Side-chain requirements for a nanobody against a fungal lipid transfer protein

A surface made largely of aliphatic and aromatic side chains offers a binder few directional interactions, so the chemical problem is to exclude water from it in one well-defined orientation. The site considered here, formed by β-strands with adjoining loop and helical residues, belongs to a phosphatidylglycerol/phosphatidylinositol transfer protein from Agaricales. All structures and binding outcomes were computed rather than measured.

Target sequence: MKFTALFSLLSVAATVTAQNIALSFPTANATVTAGQNTTVQVSFPNSLTSVQHVSLVISLASCGQANECPSSAYETLGTPMYVGGFDPQYHESALPPYQNFSVQIPEGTAEGTNLLTVAHFMLLGASFVPILDFSNATVYATSA

Starting nanobody (VHH): EVQLVESGGGLVQAGGSLRLSCVASGITGELLLMAWYRQPPGNERDWVATIFLTVTKYADSVKGRFTVSRDNAKNTLYLQMNSLEPEDTATYYCWDAVRKIWGQGTLVTVSS

Modelled complex:
């Protein structure tokens, strides 16, 4: 049963071209400060298939004192800093469309390595195939 | 081991209502990205509804009749189904997009 269920799910997801969101900022190991805003830039590369952007979540999760980030960011998405729409636009002709978000790092954010995760829910094509996609980066949080 | 168990299916007359539950066990953390799918007899599994934190989205065929919600304290996802139609007859599955696991399904039969 595991093979059949996995194969059905992966087949639907695998028929979608690899049009993944990309997290352009912050870069890995950038410093963020608890209680202060930081810029998060999310790109959506060009797609041959029509896309309806349903929602975007930007969240922050602690990697703990051993700097062991969750092996699956999805299990410990953490504290949401943004929940809302996603409307990437062209800005530079040589770059894919993107949107910048000014998000507040929670005041209670643990110092040290944290995992910043962007989760993107979209519908693809005329059949409205639901796709859940993720991108993340490690950041170092300091106290204010 | 992480498991999702659906319940609340059964036989109901057209125009009736059912509430499905999906209880997650063995989970550390929260149910963040959850969806309901359904598989009508002899057909492929179709998307029904998704809940992502507070944001919900529905397939056009169920919009206005079905409501997805969750209780994080109980690790439970719900699907309230109102104004049921014979076309809603299917096995209903919950899906955890974070952990990439399916439930075993609960059968809903809507008679005319």
């Amino acid at each position: 049963m595991k093979f059949t269920a996995l194969f059905s799910l992966l087949s639907v997801a695998a028929t979608v071209t690899a049009q993944n969101i990309a997290l352009s900022f912050p870069t890995a190991n950038a410093t963020v400060t608890a209680g202060q805003n930081t810029t998060v830039q999310v790109s959506f590369p060009n797609s041959l298939t029509s896309v309806q952007h349903v929602s975007l979540v930007i969240s922050l999760a602690s990697c703990g004192q051993a700097n062991e980030c969750p092996s699956s960011a999805y299990e410990t998405l953490g504290t949401p800093m943004y929940v809302g729409g996603f409307d990437p636009q062209y800005h530079e002709s040589a770059l894919p469309p993107y949107q910048n978000f000014s998000v507040q790092i929670p005041e209670g954010t643990a110092e040290g390595t944290n995992l910043l995760t962007v989760a993107h829910f979209m519908l693809l094509g005329a059949s409205f195939v639901p796709i859940l996609d993720f991108s993340n980066a490690t950041v170092y949080a300091t106290s204010a | 081991e992480v498991q999702l168990v659906e319940s609340g299916g059964g036989l109901v007359q057209a125009g009736g209502s059912l509430r499905l539950s999906c209880v997650a066990s063995g989970i550390t953390g929260e149910l963040l990205l959850m969806a309901w799918y359904r598989q009508p007899p002899g057909n492929e599994r179709d998307w029904v509804a998704t809940i992502f934190l507070t944001v919900t989205k529905y397939a056009d065929s169920v919009k206005g009749r079905f409501t997805v919600s969750r209780d994080n304290a109980k690790n439970t996802l719900y699907l309230q189904m109102n104004s049921l139609e014979p076309e809603d007859t299917a096995t209903y599955y919950c899906w955890d997009a974070v952990r990439k696991i399916w439930g075993q399904g609960t059968l809903v039969t809507v008679s005319s």

Residues were numbered sequentially along each chain, not by an antibody scheme. Each design was made from and compared with the best so far, termed the reference, which was initially the starting nanobody.

(1) Leu32→Phe in CDR1 with Phe52→Tyr in CDR2 gave a far poorer predicted binder. In the reference, Leu32 lay against target Leu77 and Phe52 against target Val57. The new design could not be placed reliably, so crowding by the larger ring or burial of the added hydroxyl remained conjectures.

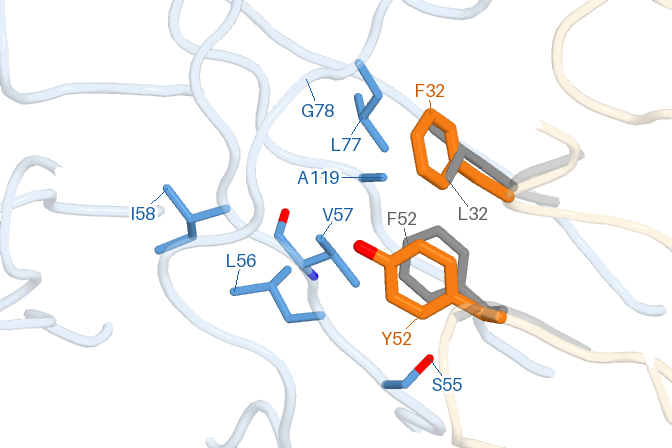
Leu32→Phe and Phe52→Tyr overlaid on the reference pose near target Val57 and Leu77, with old side chains gray, new ones orange and target residues blue. In every panel, a dashed line is a polar contact in that particular model; only those that persist from model to model count as bonds in the text.

(2) Leu33→Ala in CDR1 and Thr54→Glu in CDR2 were together predicted to impair binding. Leu33 had touched target Leu132, whereas Thr54 had no consistent partner. Without a dependable pose, the effect of the shorter side chain could not be separated from that of the added charge.

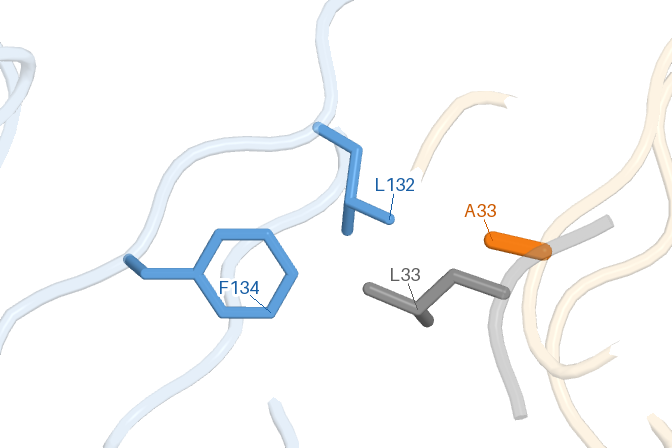
Leu33→Ala beside target Leu132 and Phe134.

(3) With Leu32→Ile in CDR1 and Leu53→Ile in CDR2, the modelled interaction got weaker. Leu32 had met target Leu77, and Leu53 had only grazed target Val57 and Val83. Isoleucine retains hydrophobicity but branches nearer the backbone, which suggested a sensitivity to shape, although the new geometry was uncertain.

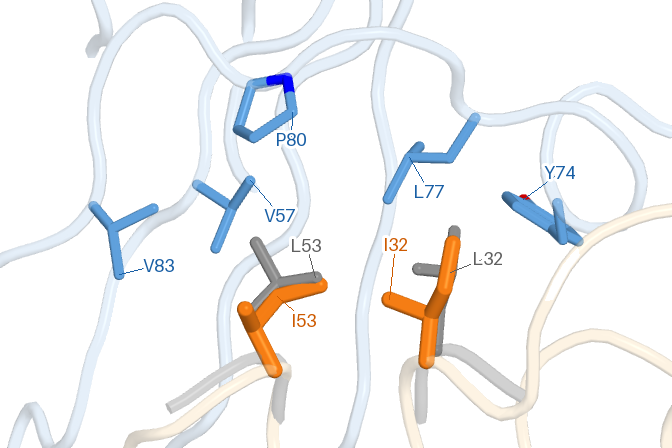
Leu32→Ile and Leu53→Ile overlaid on the reference pose near target Val57, Leu77 and Val83.

(4) Leu32→Asn, combined with Lys57→Arg in CDR2, was expected to hurt. The original side chains had rested on target Leu77 and Val54, respectively. A polar amide plausibly made a poor partner for leucine, but no trustworthy pose emerged, and the arginine may also have contributed.

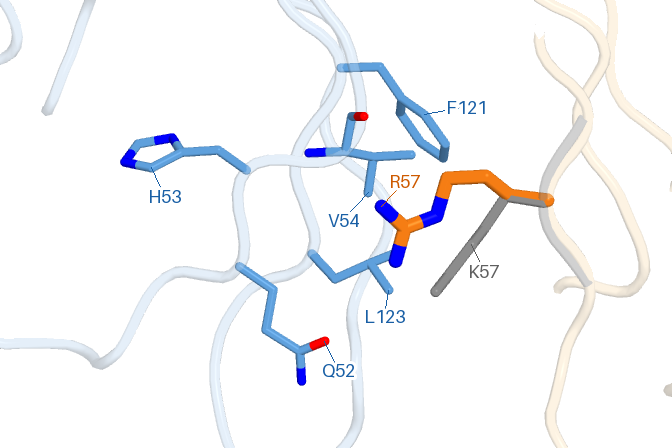
Lys57→Arg overlaid on the reference pose near target Gln52, Val54 and Leu123.

(5) Leu33→Pro with Leu53→Thr was predicted to be deleterious. Proline could have distorted CDR1 where it met target Leu132, while threonine offered less nonpolar surface near target Val57 and Val83. The complex was too poorly defined to test either idea.

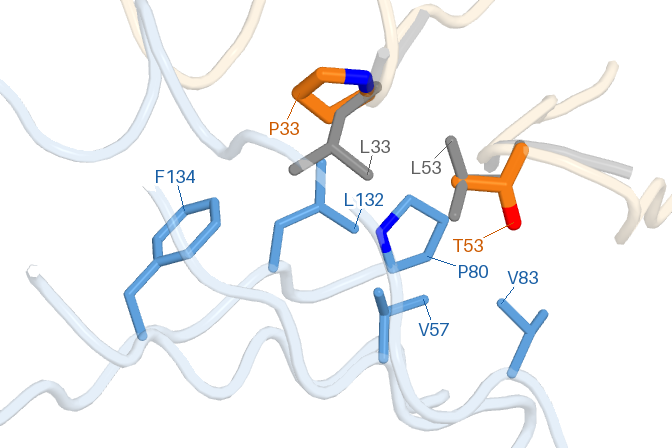
Leu33→Pro and Leu53→Thr overlaid on the reference pose near target Val57, Val83 and Leu132.

(6) Val55→Phe in CDR2 with Trp95→Tyr in CDR3 gave a far better predicted binder, which became the reference. Valine had merely brushed target Ser55, whereas the phenyl ring spread across Ser55, Val83, Gly84 and Phe121. Binder Glu30 also gained packing and a hydrogen bond with target Thr76, and binder Phe52 reached target Leu77. Position 95 made no persistent contact before or after, so the new ring at 55 was the likelier cause, although it was not tested alone.

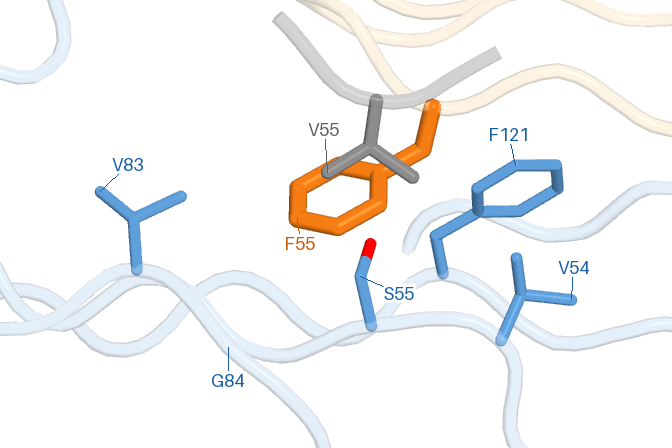
Val55→Phe beside target Ser55, Val83, Gly84 and Phe121.

(7) After Leu32→Ser and Phe55→Trp, the modelled interaction got much weaker. In the new reference, Leu32 lay among target Leu77, Leu132 and Phe134, a setting ill suited to a small polar residue. The indole may also have been too large for the space beside target Val83 and Phe121, but no reliable placement was obtained.

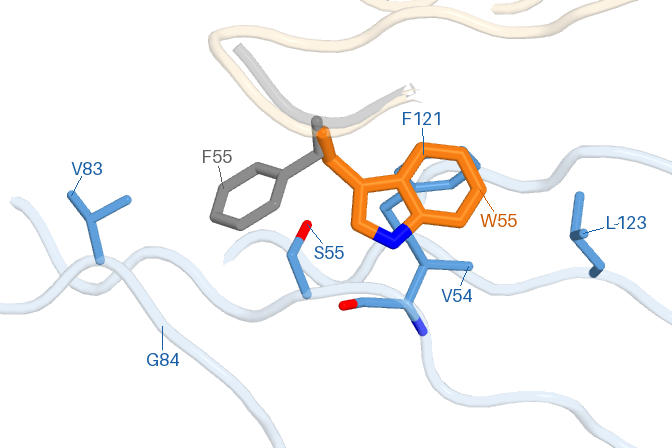
Phe55→Trp overlaid on the reference pose near target Ser55, Val83 and Phe121.

(8) Leu33→Trp with Phe55→Trp was predicted to impair binding severely. Leu33 already reached target Phe121, Pro130, Ile131 and Leu132, and Phe55 also leaned on Phe121. Two indoles probably overfilled this region, an inference drawn from the reference because the new pose was unresolved.

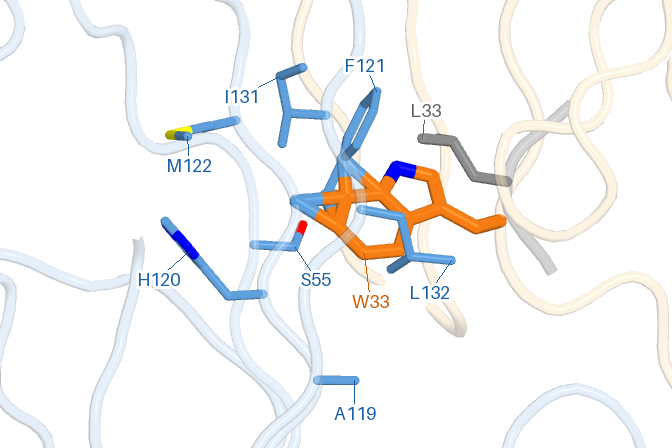
Leu33→Trp beside target Phe121, Ile131 and Leu132.

(9) Thr50→Ala in CDR2 and Ala97→Leu in CDR3 were predicted to be beneficial as a pair, and both were carried forward. Ala50 kept the threonine's contact with target Pro130 but lost that with Phe121, while Leu97 settled against Pro130, which alanine had scarcely reached. Removing a hydroxyl from nonpolar surroundings and adding hydrocarbon beside the proline were both plausible explanations.

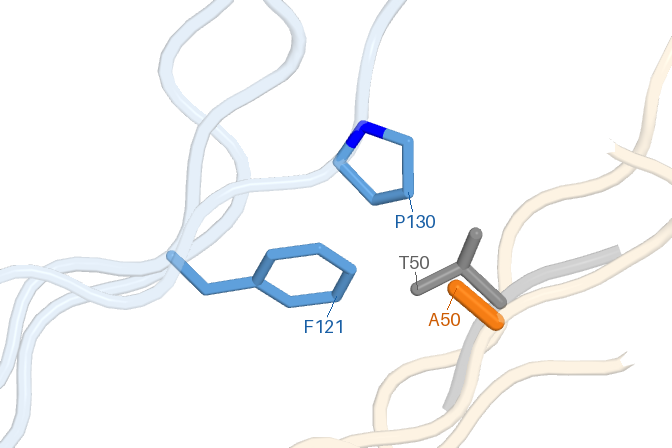
Thr50→Ala beside target Phe121 and Pro130.

(10) Leu33→Ala with Lys57→Val was predicted to improve binding, and this design became the reference. Binder Val57 gave up the lysine's hydrogen bond to target Gln52, kept Val54 and Leu123, and added Phe121. Ala33 retained only target Leu132. Framework Trp47 gained hydrogen bonds to the target backbone at Ser127 and Phe128, and Ala50 reached target Phe121, although binder Leu32 and Val98 left target Leu132 and binder Leu97 left Pro130. The interface appeared to have resettled. Because Ala33 had also featured in design 2, its value may have depended on context.

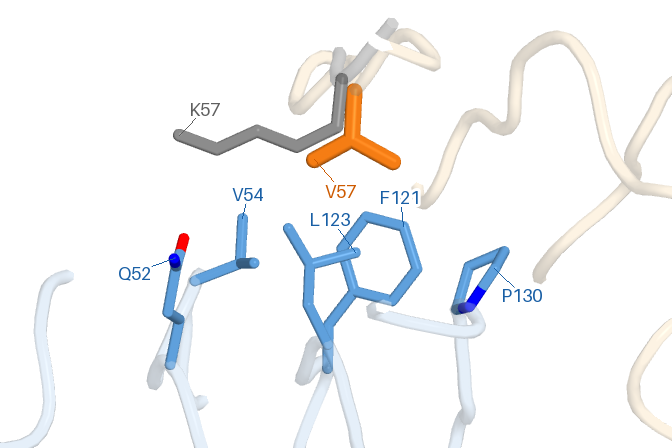
Lys57→Val beside target Gln52, Val54, Phe121 and Leu123.

(11) Phe52→Val in CDR2 with Val98→Ala in CDR3 was expected to hurt considerably. Val52 still met target Phe121 and Leu132 but no longer Val57 or Ala119, and Ala98 kept target Phe134 but lost Tyr74. Both truncations apparently uncovered hydrophobic surface, and shifts elsewhere, including the return of Leu97 to target Pro130, did not compensate.

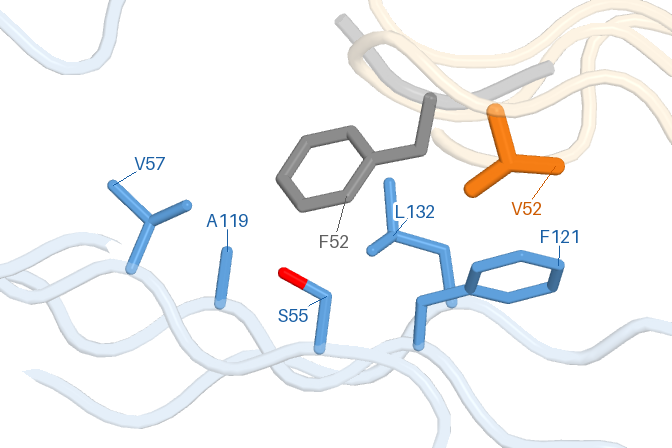
Phe52→Val beside target Val57, Ala119, Phe121 and Leu132.

(12) The design bearing Leu32→Phe and Phe55→Tyr was a poorer predicted binder. Phe32 exchanged target Tyr74 for Leu132, and Tyr55 exchanged target Val83 for Val54 without gaining a hydrogen bond. Binder Glu30, Ala50 and Phe52 each lost some packing, suggesting that the added bulk displaced neighbouring residues.

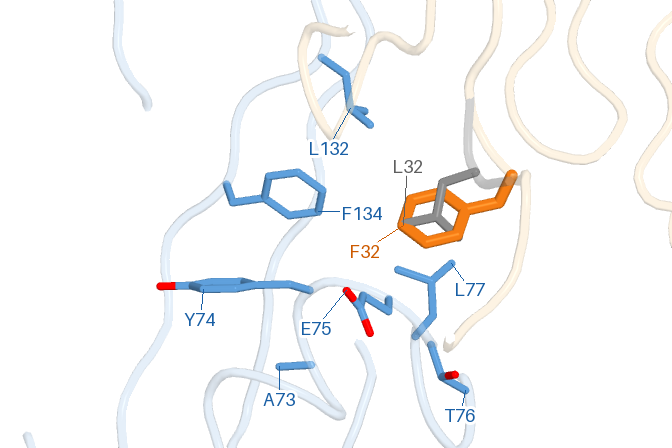
Leu32→Phe beside target Tyr74, Leu77, Leu132 and Phe134.

(13) Phe52→Tyr and Val57→Leu, both in CDR2, made the modelled interaction far weaker. Tyr52 lost target Leu132, and Leu57, although longer than valine, lost target Phe121 and Leu123. The hydrogen bonds from Trp47 to the target backbone also disappeared. This region seemed too closely fitted for one or both of these modest enlargements.

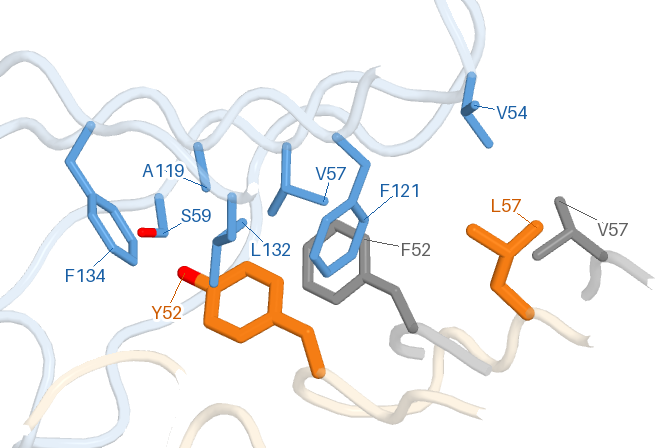
Binder Phe52→Tyr and Val57→Leu beside target Val54, Val57, Phe121 and Leu132.

(14) Ala33→Leu with Val57→Ser was predicted to be deleterious. The restored leucine regained target Phe121, Pro130 and Ile131, and Glu30 gained a hydrogen bond to the backbone of target Leu77. However, Ser57 kept only target Leu123, and Trp47 lost its bond to target Ser127. Nonpolar coverage at 57 thus appeared to matter more than broader contact at 33.

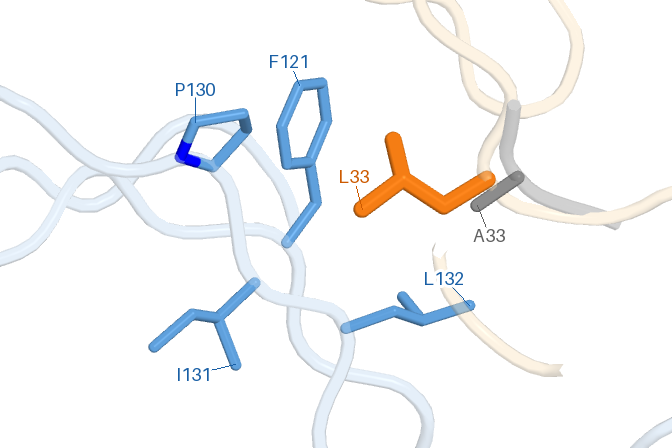
Ala33→Leu beside target Phe121, Pro130, Ile131 and Leu132.

(15) Phe52→Ser and Leu53→Tyr, adjacent in CDR2, yielded a much poorer predicted binder with no well-determined pose. Serine removed the ring that had spanned target Val57, Ala119, Phe121 and Leu132. A tyrosine at 53, where leucine had only skimmed target Val57, was presumably badly placed to replace it.

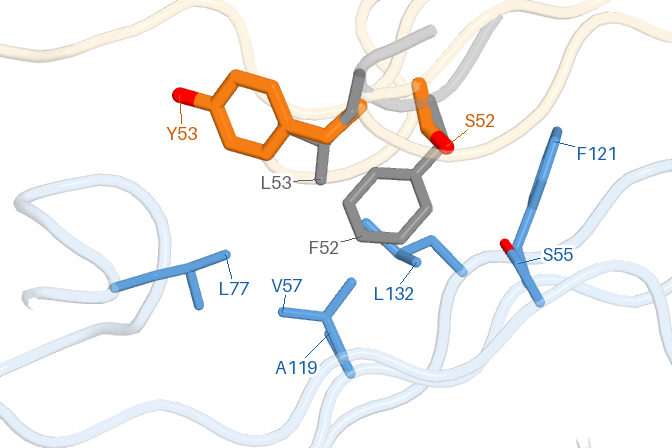
Phe52→Ser and Leu53→Tyr overlaid on the reference pose near target Val57, Ala119 and Phe121.

(16) Leu32→Phe with Val98→Tyr was predicted to be roughly neutral, and the reference was retained. Both positions gave up packing against target Tyr74, but Tyr98 hydrogen-bonded to its backbone and kept Phe134. Phe32 added target Glu75 and Thr76, while Glu30 bonded to the backbone of target Leu77. These gains may have balanced the losses.

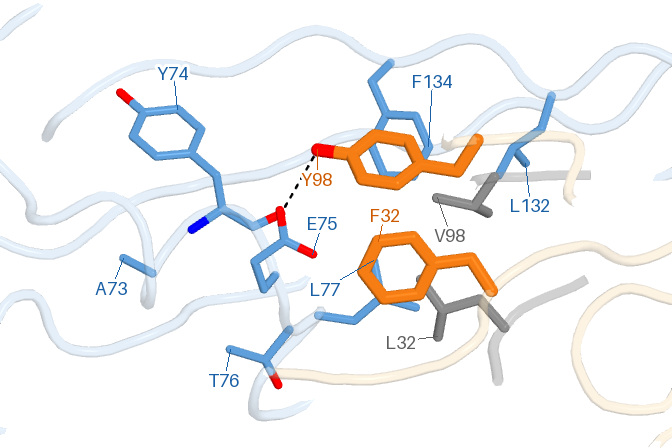
Leu32→Phe and Val98→Tyr beside target Tyr74, Glu75, Thr76 and Phe134.

(17) Leu32→Phe with Val98→Leu was predicted to impair binding. Leu98 preserved the valine's contacts with target Tyr74 and Phe134, but Phe32 touched only target Leu77, and Ala33 lost target Leu132. Comparison with design 16 indicated that tyrosine at 98 accompanied Phe32 better than leucine did, possibly through its hydrogen bond.

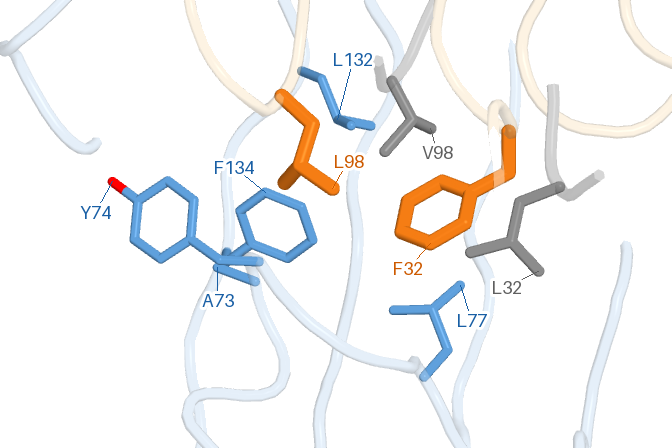
Leu32→Phe and Val98→Leu beside target Tyr74, Leu77 and Phe134.

(18) Gly29→Trp in CDR1 with Val57→Ser was expected to hurt greatly. The indole lay against target Tyr74 and Glu75, where glycine had made only marginal contact with the latter. Ser57 again lost target Val54 and Phe121, and Trp47 lost its bonds to the target backbone. The added packing evidently did not offset this, and replacing a flexible glycine may have carried its own cost.

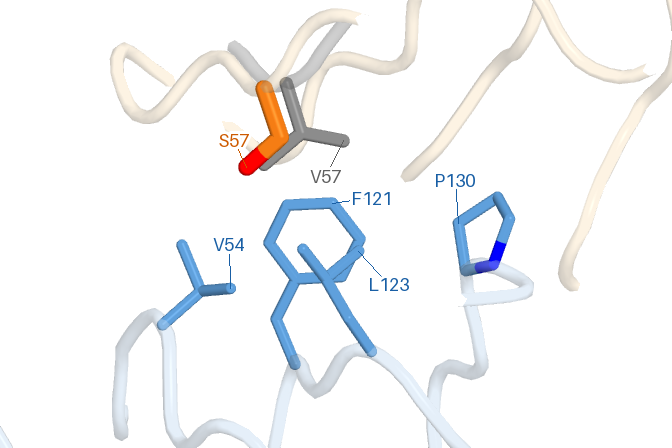
Binder Val57→Ser beside target Val54, Phe121 and Leu123.

The best overall was design 10, a far better predicted binder than the starting nanobody, with a confidently modelled interface. It carried Leu33→Ala, Thr50→Ala, Val55→Phe, Lys57→Val, Trp95→Tyr and Ala97→Leu.

Final sequence: EVQLVESGGGLVQAGGSLRLSCVASGITGELLAMAWYRQPPGNERDWVAAIFLTFTVYADSVKGRFTVSRDNAKNTLYLQMNSLEPEDTATYYCYDLVRKIWGQGTLVTVSS

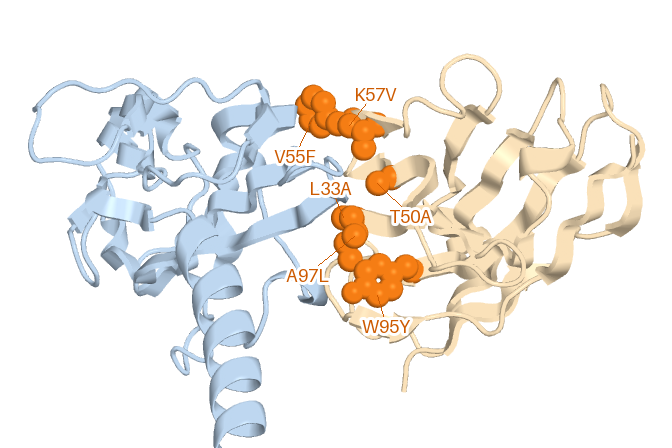
The final complex, with the target pale blue, the binder pale orange and side chains differing from the start as orange spheres.

The predictions favored a closely fitted hydrophobic face centred on CDR2, although paired substitutions left individual preferences inferential. Binder positions 52 and 55 suited phenylalanine and position 57 a compact valine, all converging on target Phe121. Medium aliphatic residues at 32 and 98 covered target Tyr74 and Phe134, with Leu32 also meeting Leu77, while alanine sufficed at 33 and 50. Polar anchoring came from binder Glu30 at target Thr76 and from framework Trp47, which both packed on and hydrogen-bonded to the target loop around Phe128.

The predictions disfavored designs with small polar residues at binder positions 32, 52 or 57, a hydroxyl on either phenyl ring, tryptophan at 33 or 55, or joint truncation of 52 and 98. They rewarded added bulk where it appeared to fill available space, and generally penalized it where neighbouring contacts were displaced.